The target is ATP synthase subunit delta from Mucispirillum.

Target sequence: MSNNTIARRYAGAFFSYINQNHASSAAKIWEEFSALASLCSTSSDFANVIKNPTISNDEKLAIFSALKKSGRISDELYKFIAVLIEKKRLTLFADIEKSVQQFIMEAENKVEAEAVFAEAANDAVKKELVKRLEHLTGKTIVLKDKIDPSVIGGVKVKLGSRLYDATIKGQLDKLKASLI

Starting minibinder sequence: MSELYRRLNNAMVRFLIAILERDMDKVEEALEEIKEILIEIAREEGLDVDDVDELVDFMRKQAEEEIQ

Predicted structure:
């Protein structure tokens, strides 16, 4: 069983437990989890705690217990980490957090749309595009946009696996291909 | 020149939105505007205006196929 599959199983269990039993504190718990996951890449000391097998379970628990006592993590996150330590799965910490973020997006009925514009679109145009994509999908659209003048004019939108290319460059490329 | 390209950008976005709504009347409105803007750009840059008609006709055909 792959580490991604194992991480997704832990993430699913934790996500469901918090939403069913601790819904009012869920947002805070996810912020704490994300903050700790960020430390895996920015702090060598924290990364060592996560991955070093010569650090005992008791030593790992003491570190996270201190974080709980200082108010950096809530009791429910501490308890989950304690389970990961006991199950020898603490090395999956960052992968588990990444999977939890995916569950959060799914539960909020949100989908990310990536839009590439030829030049900066005004807010009214972006709002209309988002409104139409929300109507099409029945979901809340989180728009990430960027500028690429090489598409000449228009917009290219990626929505999940779907690509909508309404750029001059895209239409010219399709026209050229159709003449072969 | 930057005004023409801003108009083109907005008209192309309206073209996409019309296709998503499956509204061929709005598609035709957007294509007429796109055609006018592309002709102006072609004249200012000394490009062949006949290529504009071919592109717009292709875009209309693509929209018709998508909406069907």
């Amino acid at each position: 069983m792959s580490n991604n599959t194992i991480a997704r199983r832990y993430a699913g269990a934790f996500f469901s437990y918090i939403n069913q039993n601790h819904a009012s504190s869920a947002a805070k718990i996810w912020e704490e989890f994300s903050a700790l996951a960020s430390l895996c890449s920015t702090s060598s000391d924290f990364a060592n705690v996560i991955k070093n097998p010569t650090i005992s379970n008791d030593e790992k628990l003491a570190i996270f217990s201190a974080l709980k006592k200082s108010g950096r993590i809530s009791d429910e996150l501490y308890k989950f980490i304690a389970v990961l330590i006991e199950k020898k799965r603490l090395t999956l910490f960052a992968d588990i957090e990444k999977s939890v973020q995916q569950f959060i997006m799914e539960a909020e009925n949100k989908v990310e749309a990536e839009a590439v514009f030829a030049e900066a679109a005004n807010d009214a145009v972006k709002k209309e595009l988002v409104k139409r994509l929300e109507h099409l999908t029945g979901k809340t659209i989180v728009l990430k946009d960027k500028i690429d003048p090489s598409v000449i004019g228009g917009v290219k939108v990626k929505l999940g696996s779907r690509l909508y290319d309404a750029t001059i460059k895209g239409q010219l490329d399709k026209l050229k291909a159709s003449l072969i | 020149m930057s005004e023409l390209y801003r108009r083109l950008n907005n008209a192309m976005v309206r073209f996409l939105i019309a296709i998503l709504e499956r509204d061929m009347d709005k598609v035709e409105e957007a294509l007429e505007e796109i055609k006018e803007i592309l002709i102006e750009i072609a004249r200012e840059e000394g490009l062949d205006v006949d290529d504009v008609d071919e592109l717009v006709d292709f875009m209309r055909k693509q929209a018709e196929e998508e909406i069907q």

All structures and outcomes here come from computation, not from experiment.

The first variant changes the binder's tyrosine 5 to arginine, valine 13 to threonine, leucine 55 to phenylalanine and methionine 59 to leucine. Predicted affinity increases. Phe55 keeps leucine's contacts with target Gln171 and Leu172 and also reaches Ile168, while binder Asn9 and Gln62 gain hydrogen bonds. The ring may cover this largely nonpolar patch better, although no single mutation can be credited. All four enter the parent sequence, the best design so far, from which new variants are made.

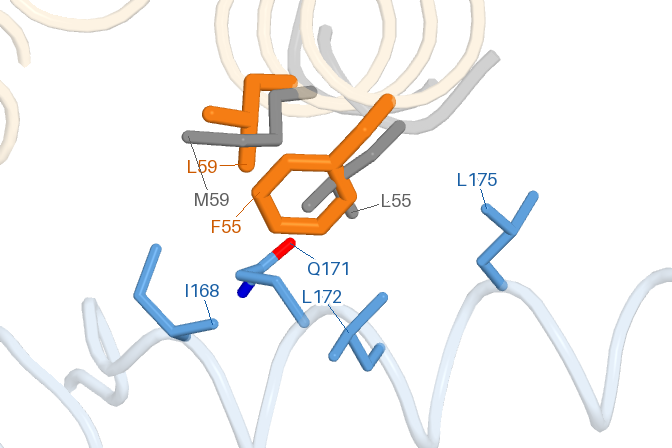
Leucine 55 to phenylalanine and methionine 59 to leucine, with old side chains gray, new ones orange, and target Ile168, Gln171 and Leu172 blue. Here and below, any dashes link polar atoms that lie close in one sampled model; a bond that most other predictions lack is treated as absent in the text.

Next, arginine 6 to lysine, leucine 8 to isoleucine and phenylalanine 55 to tyrosine are combined. Predicted affinity falls sharply, so the parent sequence stays. The old contacts persist, and Tyr55 even adds a hydrogen bond to the backbone of target Ile168, leaving the loss unexplained.

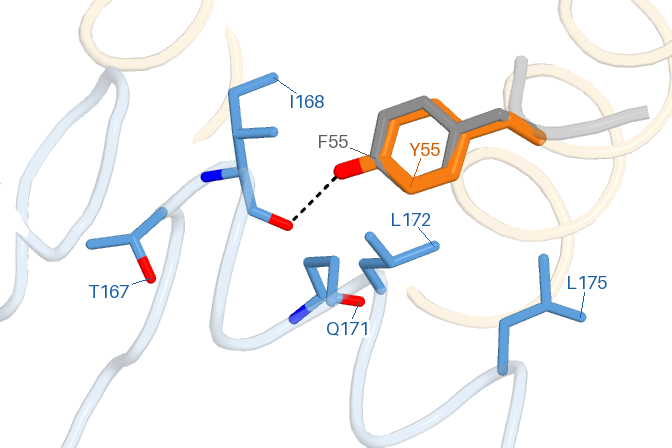
Phenylalanine 55 to tyrosine, beside target Ile168, Gln171 and Leu172.

Mutating phenylalanine 15 to tryptophan alone gives what is expected to be a stronger binder. Phe15 only grazes target Ala166, whereas Trp15 rests against both Ala166 and Gln171. The larger ring system probably fills space that phenylalanine leaves open. Trp15 joins the parent sequence.

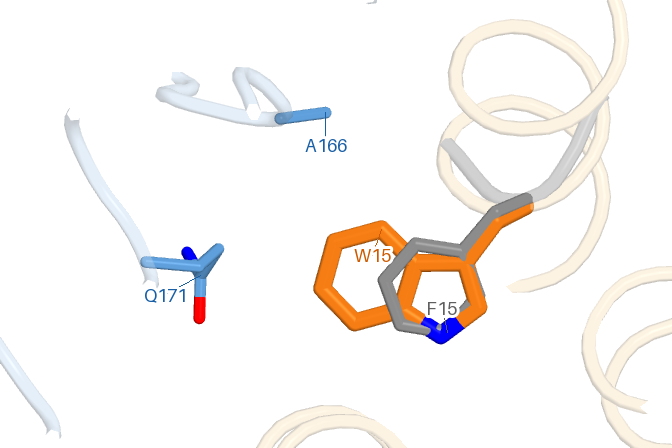
Phenylalanine 15 to tryptophan, with target Ala166 and Gln171.

With arginine 5 to asparagine, threonine 13 to lysine and phenylalanine 58 to threonine, predicted affinity decreases greatly. No reliable complex is modelled, so only the old contacts offer clues. Lysine may fit poorly against target Val125 and Val155, and threonine is probably too short to replace the ring on target Lys174 and Leu175.

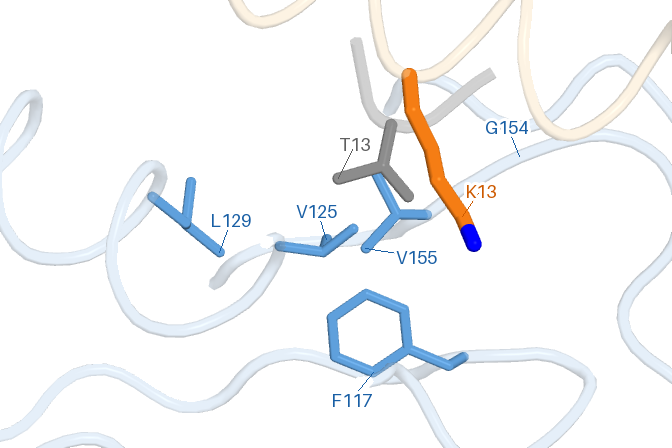
Threonine 13 to lysine, near target Phe117, Val125 and Val155.

A variant carrying methionine 12 to glutamine, leucine 16 to methionine and glutamate 21 to tyrosine is expected to be a much weaker binder. Met16 touches more of the target, but Tyr21 gives up a salt bridge to target Arg132. Gln12 puts a polar amide against target Ile168, a cost that its hydrogen bond to the Ala166 backbone may not repay.

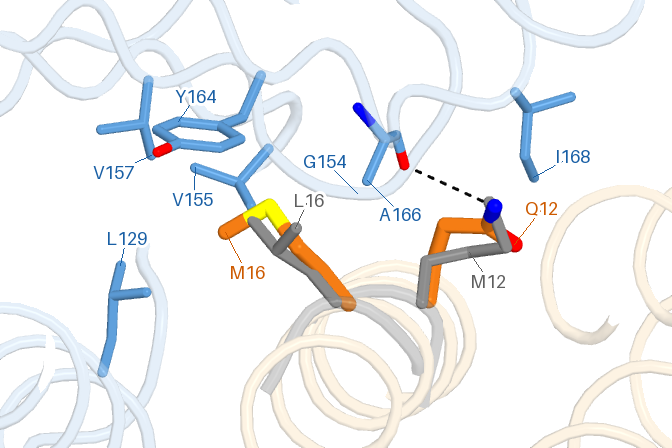
Methionine 12 to glutamine and leucine 16 to methionine, with target Val155, Tyr164, Ala166 and Ile168.

Changing leucine 8 to tyrosine, methionine 12 to serine and glutamate 21 to aspartate makes predicted affinity fall steeply, and the binder cannot be placed with confidence. In the parent sequence, Leu8 and Met12 both lie against target Ile168. A bulky phenol and a small polar side chain plausibly disrupt that hydrophobic cluster.

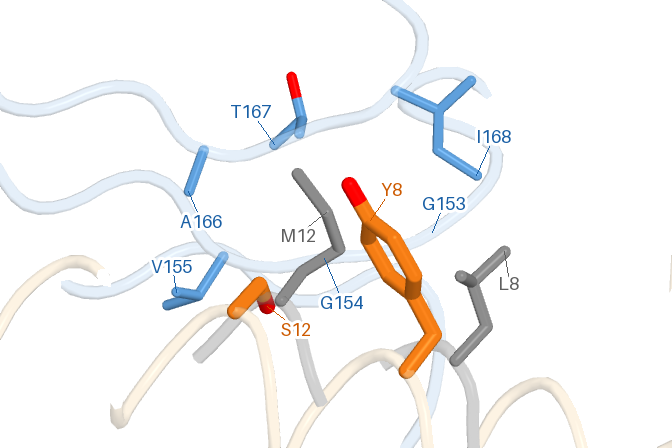
Leucine 8 to tyrosine and methionine 12 to serine, near target Gly154 and Ile168.

The single mutation phenylalanine 58 to leucine brings a large decrease in predicted affinity. Leu58 still meets target Leu175 but exchanges Lys174 for Gln171. Hydrophobicity alone seems insufficient here: the broad ring may be needed to cover both Leu175 and the aliphatic part of Lys174.

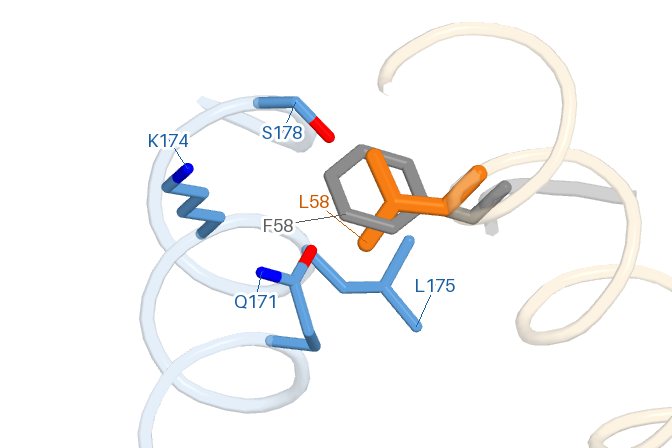
Phenylalanine 58 to leucine, with target Gln171, Lys174 and Leu175.

Phenylalanine 58 to leucine appears again, alongside arginine 5 to methionine, leucine 8 to lysine and asparagine 10 to serine. Predicted affinity falls far below that of the parent sequence, and no dependable structure emerges. Losing Phe58 could be enough, and a charge beside target Ile168 may add to the penalty.

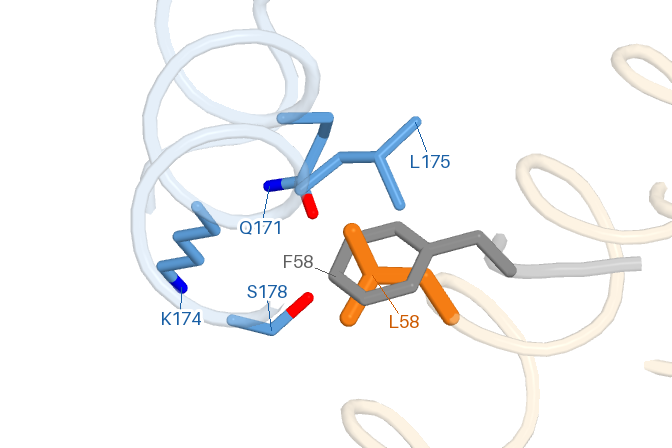
Phenylalanine 58 to leucine, along the target helix bearing Lys174, Leu175 and Ser178.

The next variant combines arginine 14 to glutamine, leucine 20 to arginine, glutamate 21 to proline and glutamate 54 to aspartate. It is expected to be a far weaker binder, with no clear binding mode. Leu20 lies against target Arg132 and Tyr164, so arginine there may be repelled by Arg132. Proline cannot keep the salt bridge of Glu21 and may distort the binder's first helix.

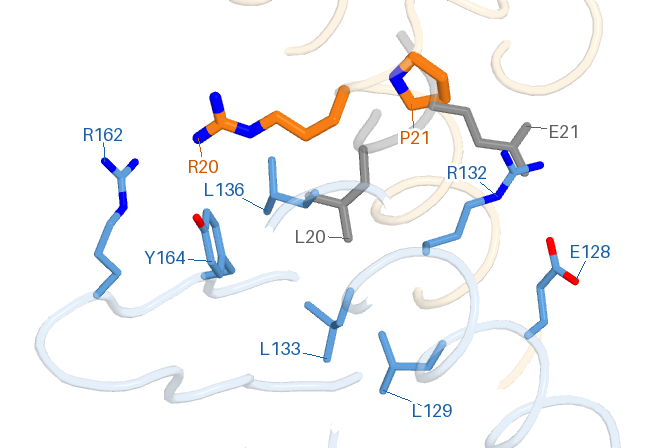
Leucine 20 to arginine and glutamate 21 to proline, near target Glu128, Arg132 and Tyr164.

After threonine 13 to asparagine, glutamate 21 to aspartate and leucine 59 to threonine, predicted affinity decreases sharply. Asp21 keeps the salt bridge, but Asn13 only brushes target Val125 and Val155, and Thr59 scarcely reaches target Gln171. Looser packing by these more polar side chains is a likely cause.

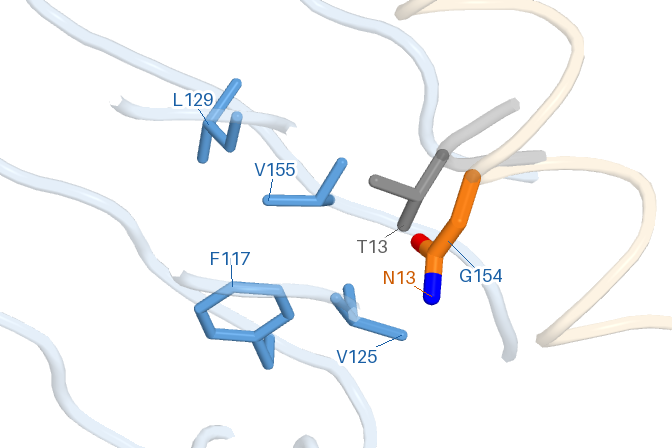
Threonine 13 to asparagine, with target Phe117, Val125 and Val155.

Mutating arginine 6, leucine 8, asparagine 9 and phenylalanine 55 each to isoleucine also causes a large fall in predicted affinity. The salt bridge from Arg6 to target Glu119 disappears, as do the hydrogen bonds from Asn9 to the target backbone at Ala118, Glu119 and Gly154. Ile55 retains only target Leu172. The new nonpolar contacts apparently cannot make up for these losses.

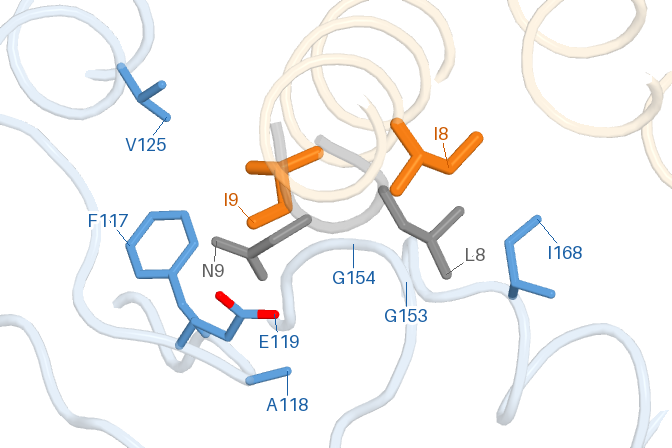
Asparagine 9 and leucine 8 to isoleucine, near target Phe117, Glu119, Gly154 and Ile168.

With asparagine 9 to threonine, glutamate 21 to serine and glutamate 45 to lysine, predicted affinity rises. Thr9, which has both a hydroxyl and a methyl group, keeps the hydrogen bond to target Gly154 and trades the other two for packing against Phe117 and Glu119. Binder Arg5 gains a salt bridge to Glu119. Ser21 loses the bridge to target Arg132 but removes a negative charge near target Glu128, and Lys45 makes no lasting contact. Their separate effects are unknown, and all three mutations pass into the parent sequence.

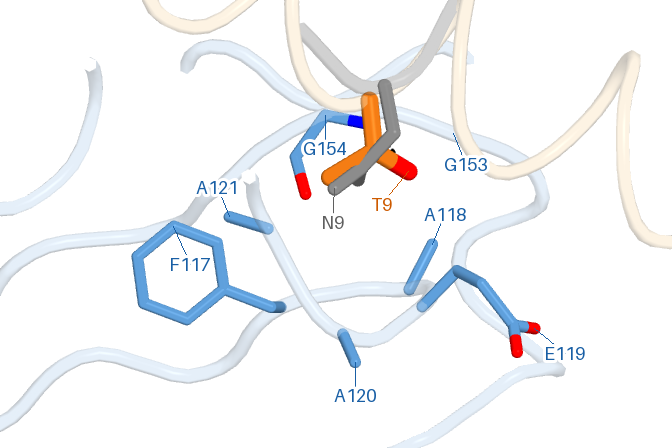
Asparagine 9 to threonine, with target Phe117, Glu119 and Gly154.

Leucine 8 to phenylalanine, on its own, makes predicted affinity fall sharply. Phe8 still meets target Ile168 but loses Gly153, and binder Arg6 no longer lies against target Glu119. The site seems to suit leucine's shape better than a rigid ring.

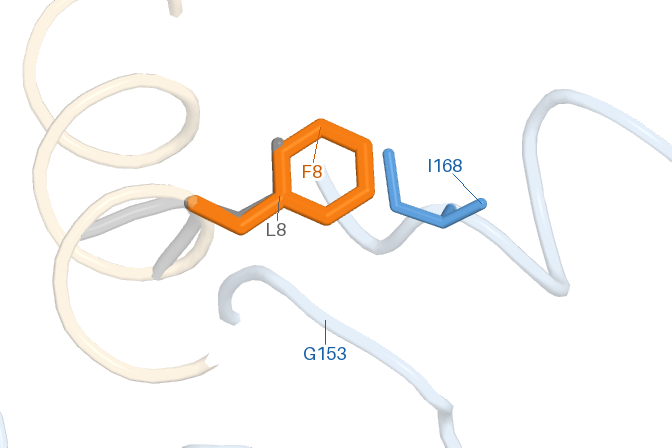
Leucine 8 to phenylalanine, beside target Gly153 and Ile168.

A variant with leucine 8 to isoleucine, leucine 16 to tyrosine and glutamate 54 to alanine is expected to be a weaker binder. Tyr16 adds contacts with target Leu129 and Val157, but binder Met12 and Leu20 lose target Ala166 and Tyr164, respectively, perhaps displaced by the ring. Ile8, like Phe8, loses target Gly153.

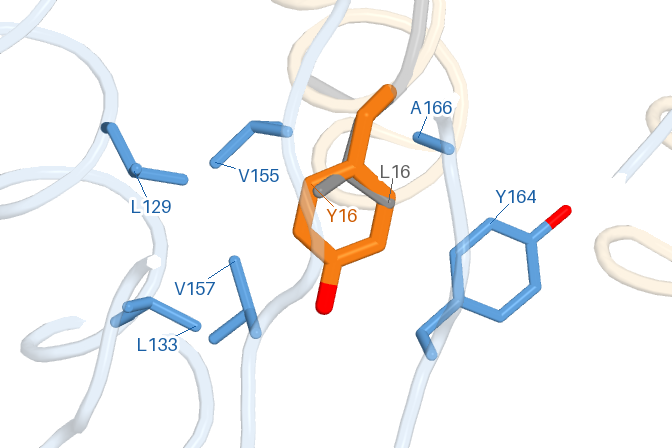
Leucine 16 to tyrosine, among target Leu129, Val157, Tyr164 and Ala166.

Combining isoleucine 17 to lysine, serine 21 to tryptophan and phenylalanine 58 to isoleucine decreases predicted affinity greatly and yields no trustworthy complex. Besides removing the Phe58 ring, this variant puts a positive charge where Ile17 meets target Leu129 and Arg132, probably an unfavorable setting for it.

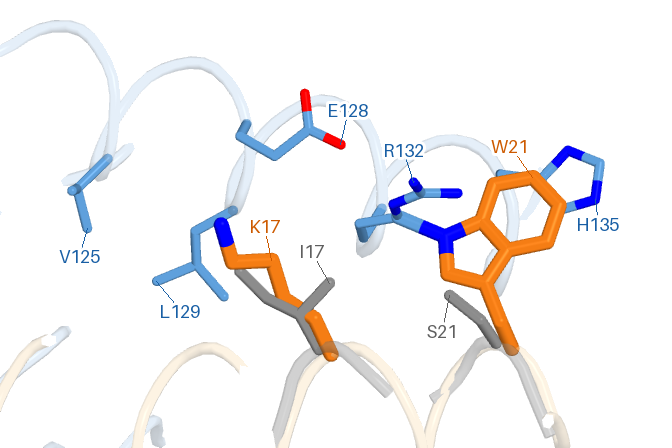
Isoleucine 17 to lysine and serine 21 to tryptophan, near target Glu128, Leu129 and Arg132.

Next come serine 21 to glycine, phenylalanine 55 to leucine and phenylalanine 58 to leucine. Predicted affinity falls. Leu55 only skims target Ile168, Gln171 and Leu172, while Leu58 leaves target Lys174 and Leu175 for Gln171. The smaller side chains appear to cover this helix poorly.

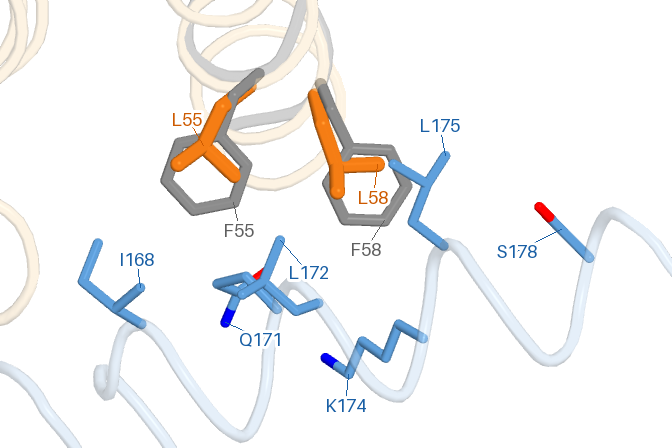
Phenylalanines 55 and 58 to leucine, with target Ile168, Gln171, Leu172, Lys174 and Leu175.

Another variant joins asparagine 10 to leucine, arginine 14 to tryptophan, phenylalanine 58 to leucine and glutamine 62 to leucine. It is expected to be a much weaker binder. Trp14 gains contact with target Glu128, but the hydrogen bonds from Asn10 to target Asn122 and from Gln62 to target Lys174 vanish. Their cost cannot be separated from that of losing Phe58.

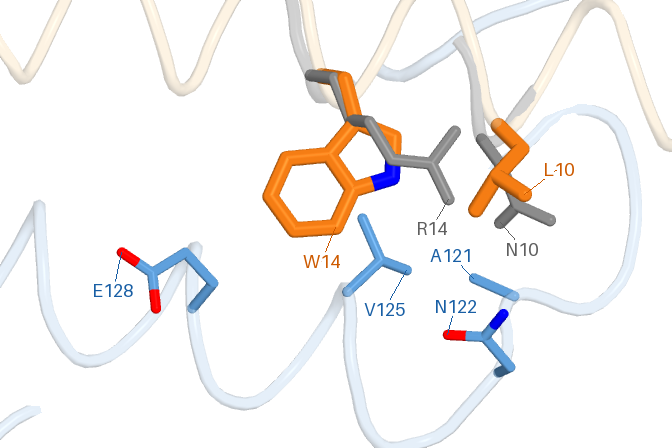
Asparagine 10 to leucine and arginine 14 to tryptophan, near target Asn122, Val125 and Glu128.

With threonine 9 to asparagine, asparagine 10 to phenylalanine and isoleucine 17 to leucine, predicted affinity decreases steeply. Asn9 still bonds to target Gly154 but loses the packing against Phe117 and Glu119. Phe10 forfeits the bond to target Asn122, and Leu17 loses target Arg132. Together these changes probably loosen the grip of the first helix.

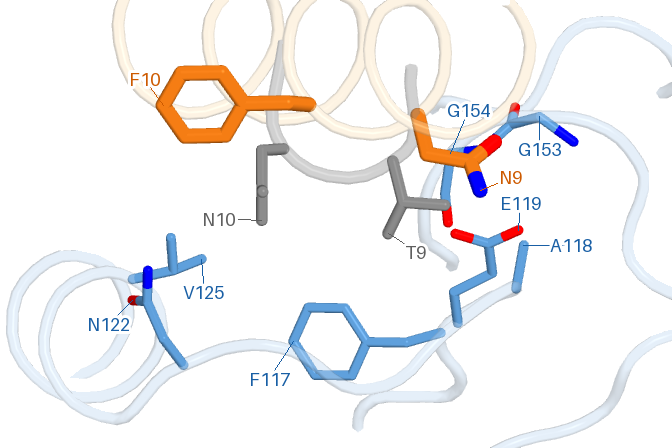
Threonine 9 to asparagine and asparagine 10 to phenylalanine, with target Phe117, Asn122, Val125 and Gly154.

The best design overall is the twelfth variant, which differs from the start by Arg5, Thr9, Thr13, Trp15, Ser21, Lys45, Phe55 and Leu59. It is expected to be a much stronger binder than the starting design, and its interface is modelled with confidence.

Final sequence: MSELRRRLTNAMTRWLIAILSRDMDKVEEALEEIKEILIEIAREKGLDVDDVDEFVDFLRKQAEEEIQ

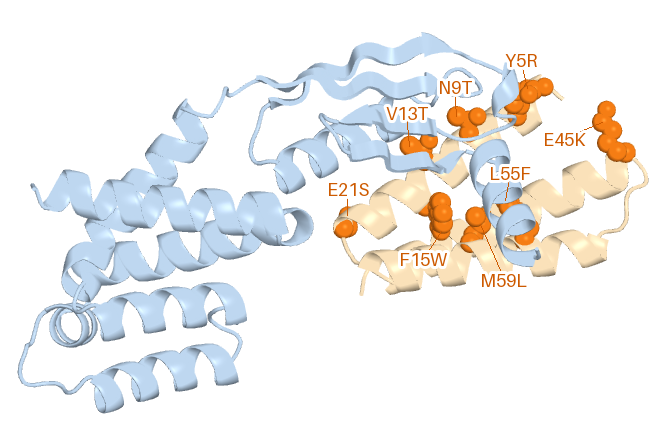
The final complex, with the target pale blue, the binder pale orange and the side chains that differ from the start as orange spheres.

For this target, the predictions favor aromatic side chains against the helix running from Ile168 to Leu175. Single mutations support binder Trp15 and Phe58, while the evidence for Phe55 comes from combined changes. Along the binder's first helix, they favor leucine at position 8 and retain the nonpolar Met12, Leu16, Ile17 and Leu20, which together cover target Ile168, Ala166, Tyr164, Leu129 and Arg132. Compact threonines at 9 and 13 fit beside target Gly154 and Val155.

Polar contacts complete the favored interface: Arg5 pairs with target Glu119, Thr9 and Asn10 bond to the target backbone, and Gln62 bonds to target Lys174. The predictions disfavor phenylalanine at 8 and smaller side chains at 58. Less certainly, because these mutations are never made alone, they also disfavor positive charges at 8, 13, 17 and 20 and polar replacements for Met12.